A phenylalanine on a short helix is the landmark of this site, with a hydrophobic helix face on one side and a proline-containing loop on the other. The target is a bacterial glutamine amidotransferase domain-containing protein, possibly just one domain of it, and the binder is a nanobody. Every structure and outcome here was computed, and none was measured.

Target sequence: MALMAEVVQIGIFGDYNPASPTLPAIEKSIQHAATALNISAEAKWVPTDSLIGPDLENKLEAFDGLWAAPASPYKSFDGMLRGIEFARRRDWPFVGT

Starting nanobody, numbered sequentially along the chain: QVQLQESGGGLVQAGGSLRLSCAASGTGFIFESMGWYRQAPGKEREFVAAIDLGGNPQYADSVKGRFTISRDNAKNTVYLQMNSLKPEDTAVYYCAVFATDEGTGPLDPYWGQGTQVTVSS

Co-folded model of the target and the binder:
Amino acid sequence: MALMAEVVQIGIFGDYNPASPTLPAIEKSIQHAATALNISAEAKWVPTDSLIGPDLENKLEAFDGLWAAPASPYKSFDGMLRGIEFARRRDWPFVGT
Amino acid sequence: QVQLQESGGGLVQAGGSLRLSCAASGTGFIFESMGWYRQAPGKEREFVAAIDLGGNPQYADSVKGRFTISRDNAKNTVYLQMNSLKPEDTAVYYCAVFATDEGTGPLDPYWGQGTQVTVSS
Repeated sequence: MALMAEVVQIGIFGDYNPASPTLPAIEKSIQHAATALNISAEAKWVPTDSLIGPDLENKLEAFDGLWAAPASPYKSFDGMLRGIEFARRRDWPFVGT
Repeated sequence: QVQLQESGGGLVQAGGSLRLSCAASGTGFIFESMGWYRQAPGKEREFVAAIDLGGNPQYADSVKGRFTISRDNAKNTVYLQMNSLKPEDTAVYYCAVFATDEGTGPLDPYWGQGTQVTVSS
């Protein structure tokens, strides 16, 4: 098993909008934190409507940390809520201040 | 500190109408999206409706065409107009809001204490 080769996977609950400045700001924040901690990190958008289905736990367990993007609109309000509740119920690392 | 004040519940006959209100307050908070859930006895919590800062609504299929959600951003208040009520709409309705402290903190859900809606046949 290679030591120090892993990239930290961050799942961002939110719905990509190319007209929004949110994606670049979130990506910058993650990279800034990764640099400060001397680690590698990769962020992936988790669309809010993908958080409704029964596979939510399997999907989110693949990430090392989770972030709920504060920008609306959300495709699914209920999906965003379920994602946040998973993170809190499972005490999953919550990155993104 | 976020506070939610709900009102507008009650008893109504089938076919009737009710209007729920939920006023959110909290110094320095931005209320991104506001909405309603409901829970009937012995059933799981169910999404009803939500509306974002831009006024874009979402509805559960079971209420589309009968319920209308709206918000007043100056008052941080969300409204649920419930028309053509059915006995199946009987539940405790909970206001749910997503808010951030100063727009920079984590997005958190906040819940009201619930208001009873009872629809008699």

That phenylalanine, target Phe77, was surrounded by binder Ser33, Tyr37, Phe47, Ala50, Ala96 and Phe98. The binder's CDR3 loop covered target Met80, Leu81 and Ile84, while binder Arg45 and Asp108 formed salt bridges with target Glu85 and Arg88, respectively. Each variant below altered the binder and was compared with the current lead, initially this starting design.

Gly103 to Val with Pro106 to Leu, both in CDR3, made the modelled interaction much weaker. Gly103 had held no stable contact and Pro106 had only grazed target Thr97, yet the variant could not be placed confidently. Glycine and proline have unusual backbone preferences, so the loop's shape may have suffered.

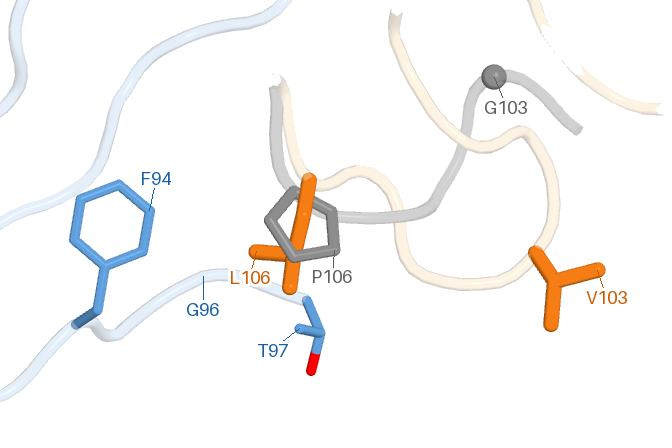
Pro106 to Leu and Gly103 to Val are overlaid on the lead's pose near target Phe94, Gly96 and Thr97, with old side chains gray, new ones orange and target residues blue. Throughout, dashed lines are the polar contacts of just the one model drawn; the text goes by what most predictions agree on, which may be fewer bonds.

Gln58 to Ile in CDR2 and Pro109 to Trp in CDR3 were predicted to be very harmful together. Gln58 had hydrogen-bonded to the backbone of target Tyr74 and Phe77, which an isoleucine side chain cannot do. Pro109 had rested against target Leu81 and Ile84, where tryptophan may be too large. No reliable complex emerged to distinguish these explanations.

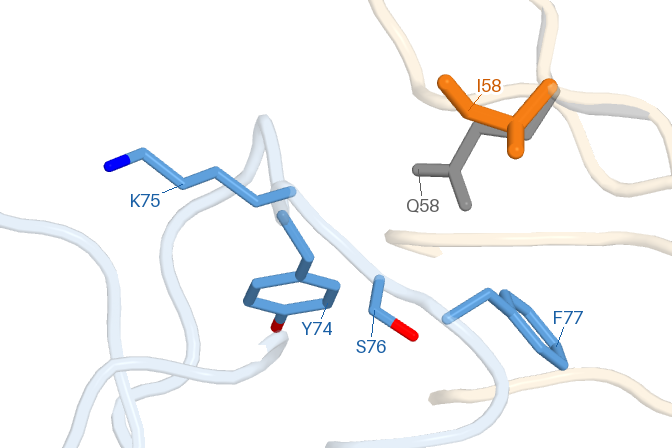
Gln58 to Ile is overlaid on the lead's pose beside target Tyr74, Lys75, Ser76 and Phe77.

Combining Gly35 to Leu in CDR1, Leu53 to Phe in CDR2 and Pro106 to Leu weakened the modelled interaction sharply. The original residues had only brushed target Phe77, Ser72 and Thr97, respectively, and the variant's placement was uncertain. A light contact need not mean spare room: a side chain at position 35 could crowd Phe77.

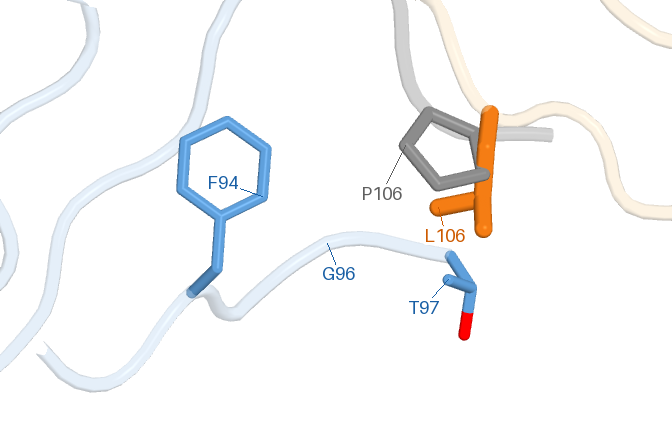
Pro106 to Leu is overlaid on the lead's pose near target Phe94, Gly96 and Thr97.

With Pro106 to Lys and Pro109 to Glu, the modelled interaction became far weaker. No dependable binding geometry was found. Two backbone restraints left CDR3 at once, and position 109 would have brought a carboxylate to the nonpolar target Leu81 and Ile84, near acidic Glu85.

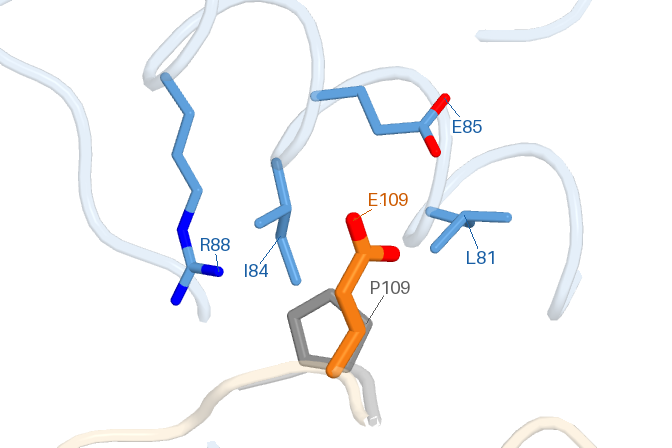
Pro109 to Glu is overlaid on the lead's pose beside target Leu81, Ile84, Glu85 and Arg88.

Pairing Phe98 to Lys with Pro109 to Glu was predicted to do severe harm. Phe98 had reached target Tyr74, Phe77, Met80, Leu81 and Ile84, spanning the site's hydrophobic center. Burying charges there is probably costly, though the variant gave no trustworthy pose to inspect.

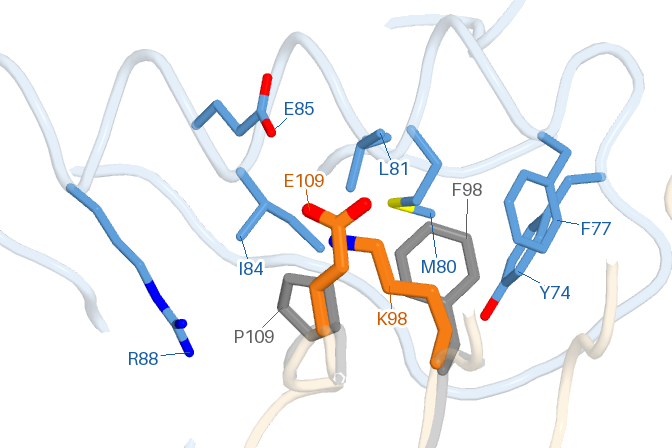
Phe98 to Lys and Pro109 to Glu are overlaid on the lead's pose near target Tyr74, Phe77, Met80, Leu81 and Ile84.

Asp52 to Thr in CDR2, together with Thr104 to His in CDR3, left the modelled interaction weaker. Threonine kept the aspartate's contact with target Pro73, but His104 lost the faint touch on target Thr97. Binder Leu107 also came away from target Ala68, suggesting a small rearrangement of CDR3.

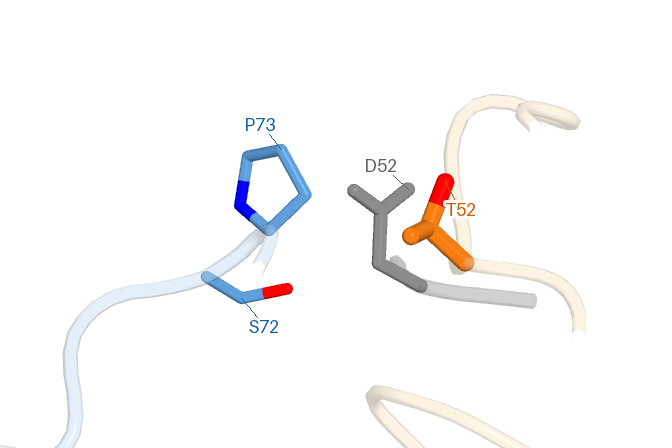
Asp52 to Thr is shown beside target Ser72 and Pro73.

The predicted effect of Asp52 to Val plus Asp108 to Ile was strongly harmful. Asp52 had lain against target Pro73, and Asp108 had paired with target Arg88. Isoleucine cannot form that salt bridge, which may be part of why the variant found no convincing position.

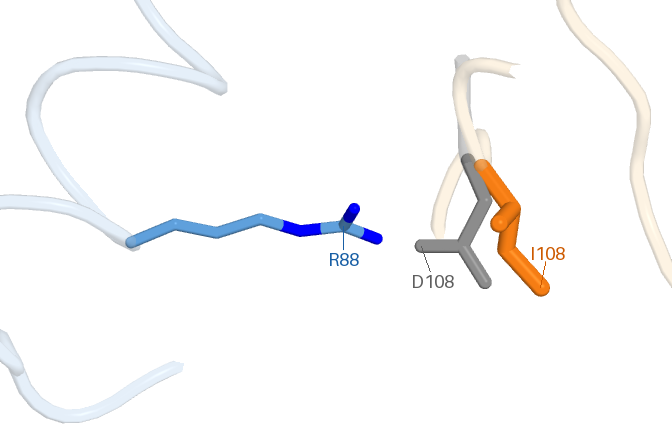
Asp108 to Ile is overlaid on the lead's pose beside target Arg88.

Glu32 to Asn in CDR1, with Thr100 to Val and Pro109 to Ala in CDR3, made the modelled interaction stronger. Where Glu32 had skimmed target Pro70, Ala71 and Ser72, Asn32 hydrogen-bonded to the Pro70 backbone. Its amide can donate to a carbonyl, which a charged carboxylate cannot. Val100, like threonine, only grazed Pro70, and Ala109 kept target Ile84 while giving up Leu81.

Elsewhere, binder Trp111 gained a hydrogen bond to target Glu85, and binder Leu107 lost target Met80. The new hydrogen bonds plausibly outweighed the lost packing, although no single substitution can be credited. All three were carried forward in the current lead.

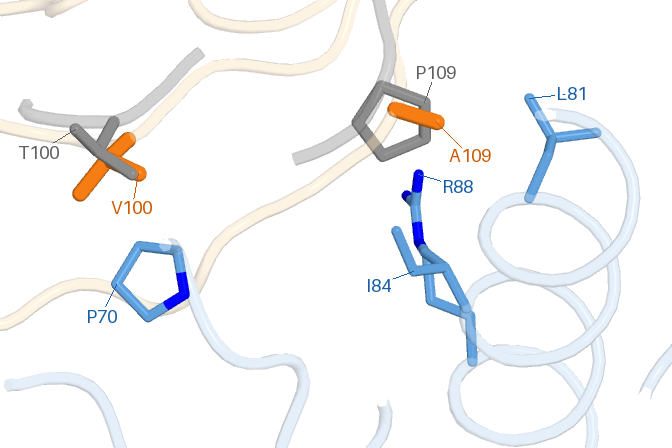
Pro109 to Ala and Thr100 to Val are shown with target Pro70, Leu81, Ile84 and Arg88.

Phe98 to Tyr with Asp108 to Asn looked very harmful in the prediction. Both are conservative on paper, but one adds a hydroxyl to the ring that lay among target Phe77, Met80 and Leu81, and the other removes the charge facing target Arg88. The complex could not be modelled with confidence, and either might be responsible.

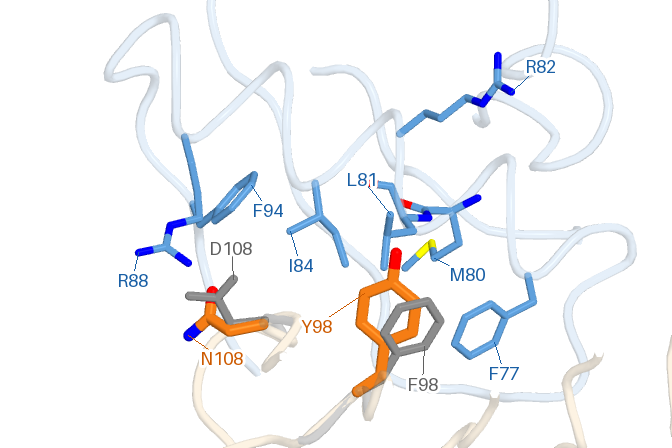
Phe98 to Tyr and Asp108 to Asn are overlaid on the lead's pose near target Phe77, Met80, Leu81, Ile84 and Arg88.

Gly35 to Lys and Leu107 to Val together weakened the modelled interaction greatly. With no credible pose, the reasons are inferred: lysine would put bulk and charge beside target Phe77, and the shorter valine might not reach target Ala68, Pro70 and Tyr74 as leucine had.

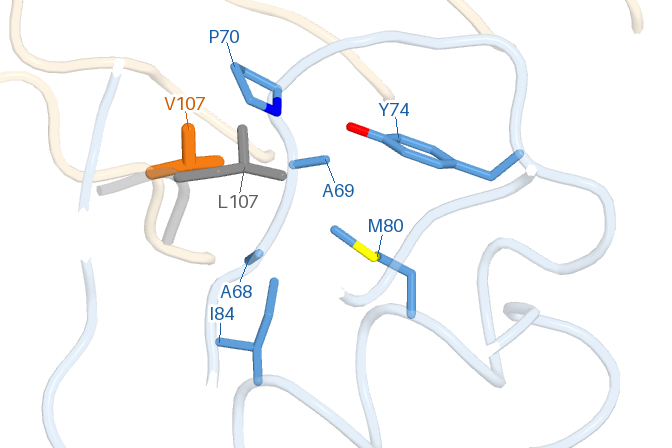
Leu107 to Val is overlaid on the lead's pose near target Ala68, Pro70, Tyr74 and Met80.

Pro106 to Ala with Leu107 to Met was predicted to be helpful. Pro106 had been leaning on target Phe94 in the current lead, whereas Ala106 settled against Gly96. Met107 retained target Ala68, Pro70 and Tyr74 and added Met80, probably because a longer, unbranched side chain can bend to reach all four. Proline was evidently not essential at 106, despite the earlier variants that replaced it. Both substitutions joined the current lead.

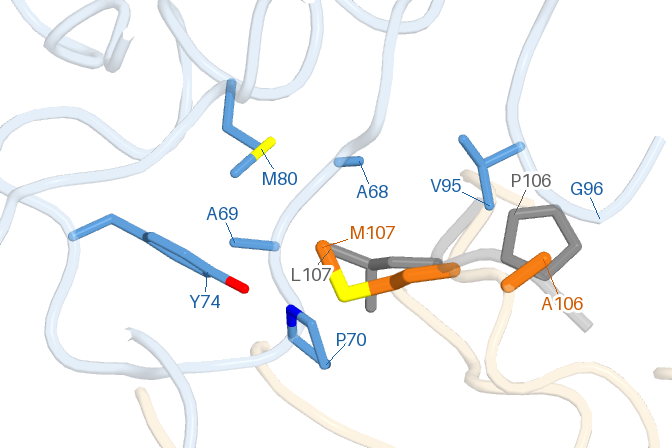
Leu107 to Met and Pro106 to Ala are shown with target Ala68, Pro70, Tyr74, Met80 and Gly96.

The modelled interaction was much weaker after Gly35 to Trp, Asp108 to Pro and Ala109 to Leu. This variant added bulk beside target Phe77 and Ile84 and removed the acid that had paired with target Arg88. Crowding, lost charge pairing or a distorted CDR3 could each explain why its placement was unresolved.

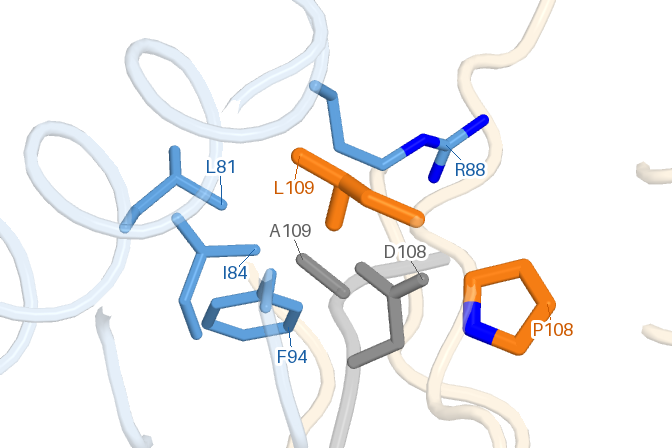
Ala109 to Leu and Asp108 to Pro are overlaid on the lead's pose near target Leu81, Ile84, Arg88 and Phe94.

Asn32 to Glu and Ala106 to Pro, both returns to starting residues, were predicted to be harmful. Glu32 lay against target Pro70 and hydrogen-bonded to Ser72, replacing asparagine's bond to the Pro70 backbone. Pro106 touched target Gly96 just as alanine had. The backbone hydrogen bond may be the more valuable one, but a stiffer CDR3 could also have contributed.

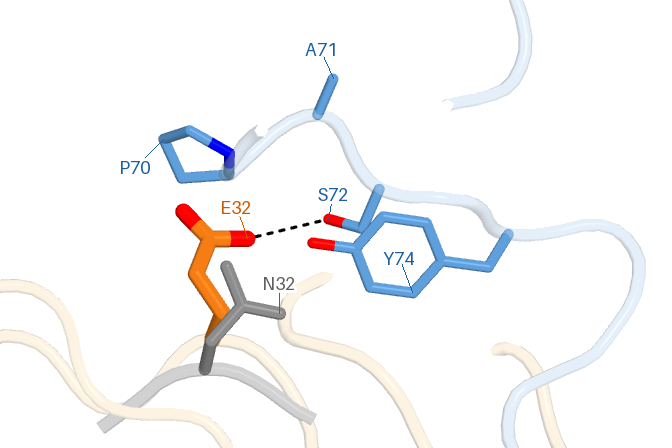
Asn32 to Glu is shown with target Pro70, Ala71, Ser72 and Tyr74.

Met107 to Pro combined with Asp108 to Arg gave a far weaker modelled interaction. Position 107 left target Ala68, Pro70, Tyr74 and Met80 for Gly96 and Thr97. Arg108 put a positive charge close to target Arg88, replacing a salt bridge with likely repulsion, and binder Ala109 lost target Ile84. This stretch of CDR3 thus gave up both its hydrophobic and its charged anchors.

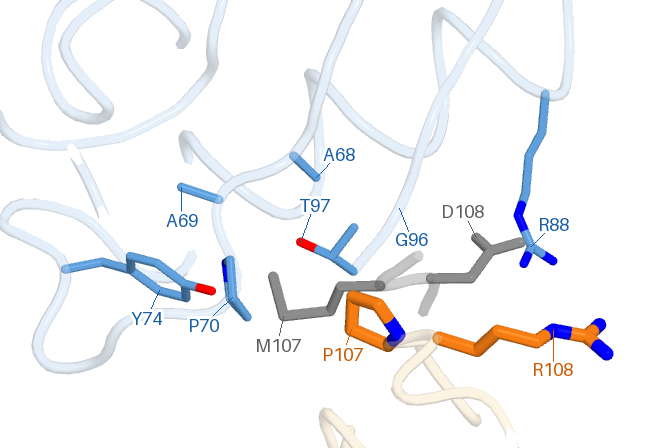
Met107 to Pro and Asp108 to Arg are shown with target Ala68, Pro70, Tyr74, Arg88, Gly96 and Thr97.

Ser33 to Leu in CDR1, Phe98 to Tyr and Ala106 to Pro were together predicted to be highly harmful. The binder shifted on the target. Leu33 still touched target Phe77, but Tyr98 kept only Leu81 and Ile84, and Pro106 merely brushed Arg88 and Gly96. Binder Tyr37 and Phe47 lost Phe77, and Asn32 lost its hydrogen bond.

Binder Asp52 and Gln58 now met Phe77, and Asp52 hydrogen-bonded to target Ser72, apparently without making up the loss. Extra bulk at 33 or the hydroxyl at 98 may have pushed Phe77 out of its pocket.

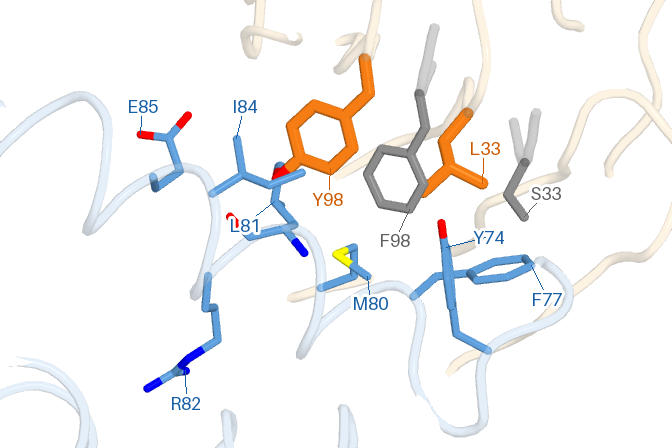
Phe98 to Tyr and Ser33 to Leu are shown with target Tyr74, Phe77, Met80, Leu81 and Ile84.

Asn32 to Phe, Phe98 to Leu and Asp108 to Tyr weakened the modelled interaction substantially. Phe32 spread over target Pro70, Ala71, Ser72 and Tyr74 but lost the backbone hydrogen bond. Leu98 no longer reached Tyr74, and Tyr108 lay against target Arg88 without a salt bridge. Binder Met107 traded Tyr74 and Met80 for Ile84, Ala109 gained Leu81, and Ala96 lost Phe77. The added nonpolar contact seems to have been a poor exchange for specific pairings.

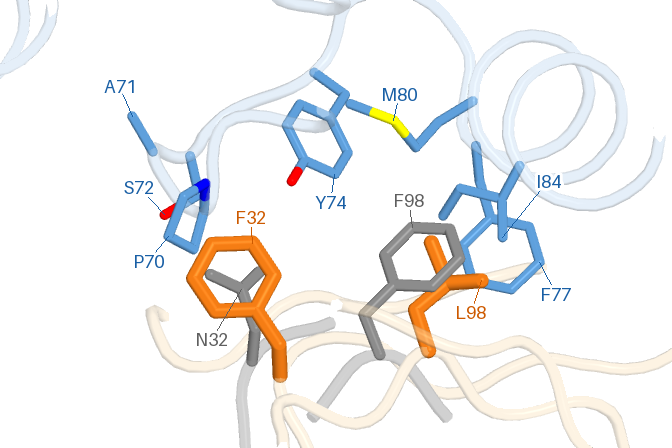
Phe98 to Leu and Asn32 to Phe are shown with target Pro70, Ser72, Tyr74, Phe77, Met80 and Ile84.

The best design overall carried Glu32 to Asn, Thr100 to Val, Pro106 to Ala, Leu107 to Met and Pro109 to Ala. Its predicted interaction was much stronger than the starting design's, with moderate confidence in the modelled interface.

Final sequence: QVQLQESGGGLVQAGGSLRLSCAASGTGFIFNSMGWYRQAPGKEREFVAAIDLGGNPQYADSVKGRFTISRDNAKNTVYLQMNSLKPEDTAVYYCAVFAVDEGTGAMDAYWGQGTQVTVSS

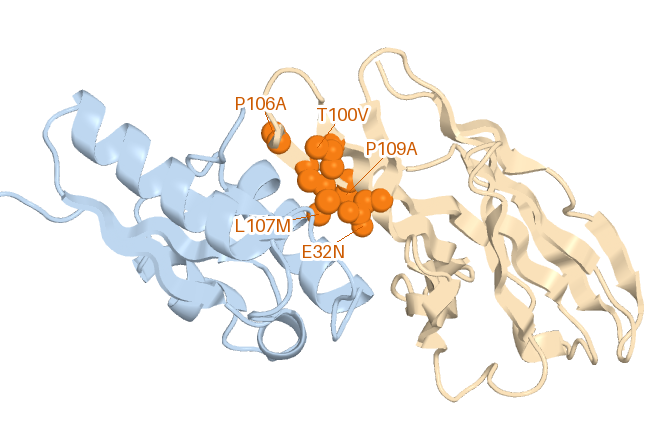
The whole final complex is shown with the target pale blue, the binder pale orange and side chains that differ from the start as orange spheres.

For this target, the predictions favor a snug pocket around Phe77, walled by binder Tyr37 and Phe47 and lined with small residues at 33, 35, 50 and 96. They favor phenylalanine at 98 across the hydrophobic helix face, a flexible methionine at 107 spanning target Ala68, Pro70, Tyr74 and Met80, and alanines at 106 and 109. Around that core, the preferred design used binder Asn32 and Gln58 to hydrogen-bond to the target's backbone, Tyr37 to bond with target Asp78, Arg45 and Trp111 to engage target Glu85, and Asp108 to pair with target Arg88.

The predictions argue against bulk at 33 or 35, large or charged residues at 106 or 109, replacing Phe98, shortening the side chain at 107 and removing the negative charge at 108. Because every variant combined substitutions, these preferences are patterns across variants, and no position was tested alone.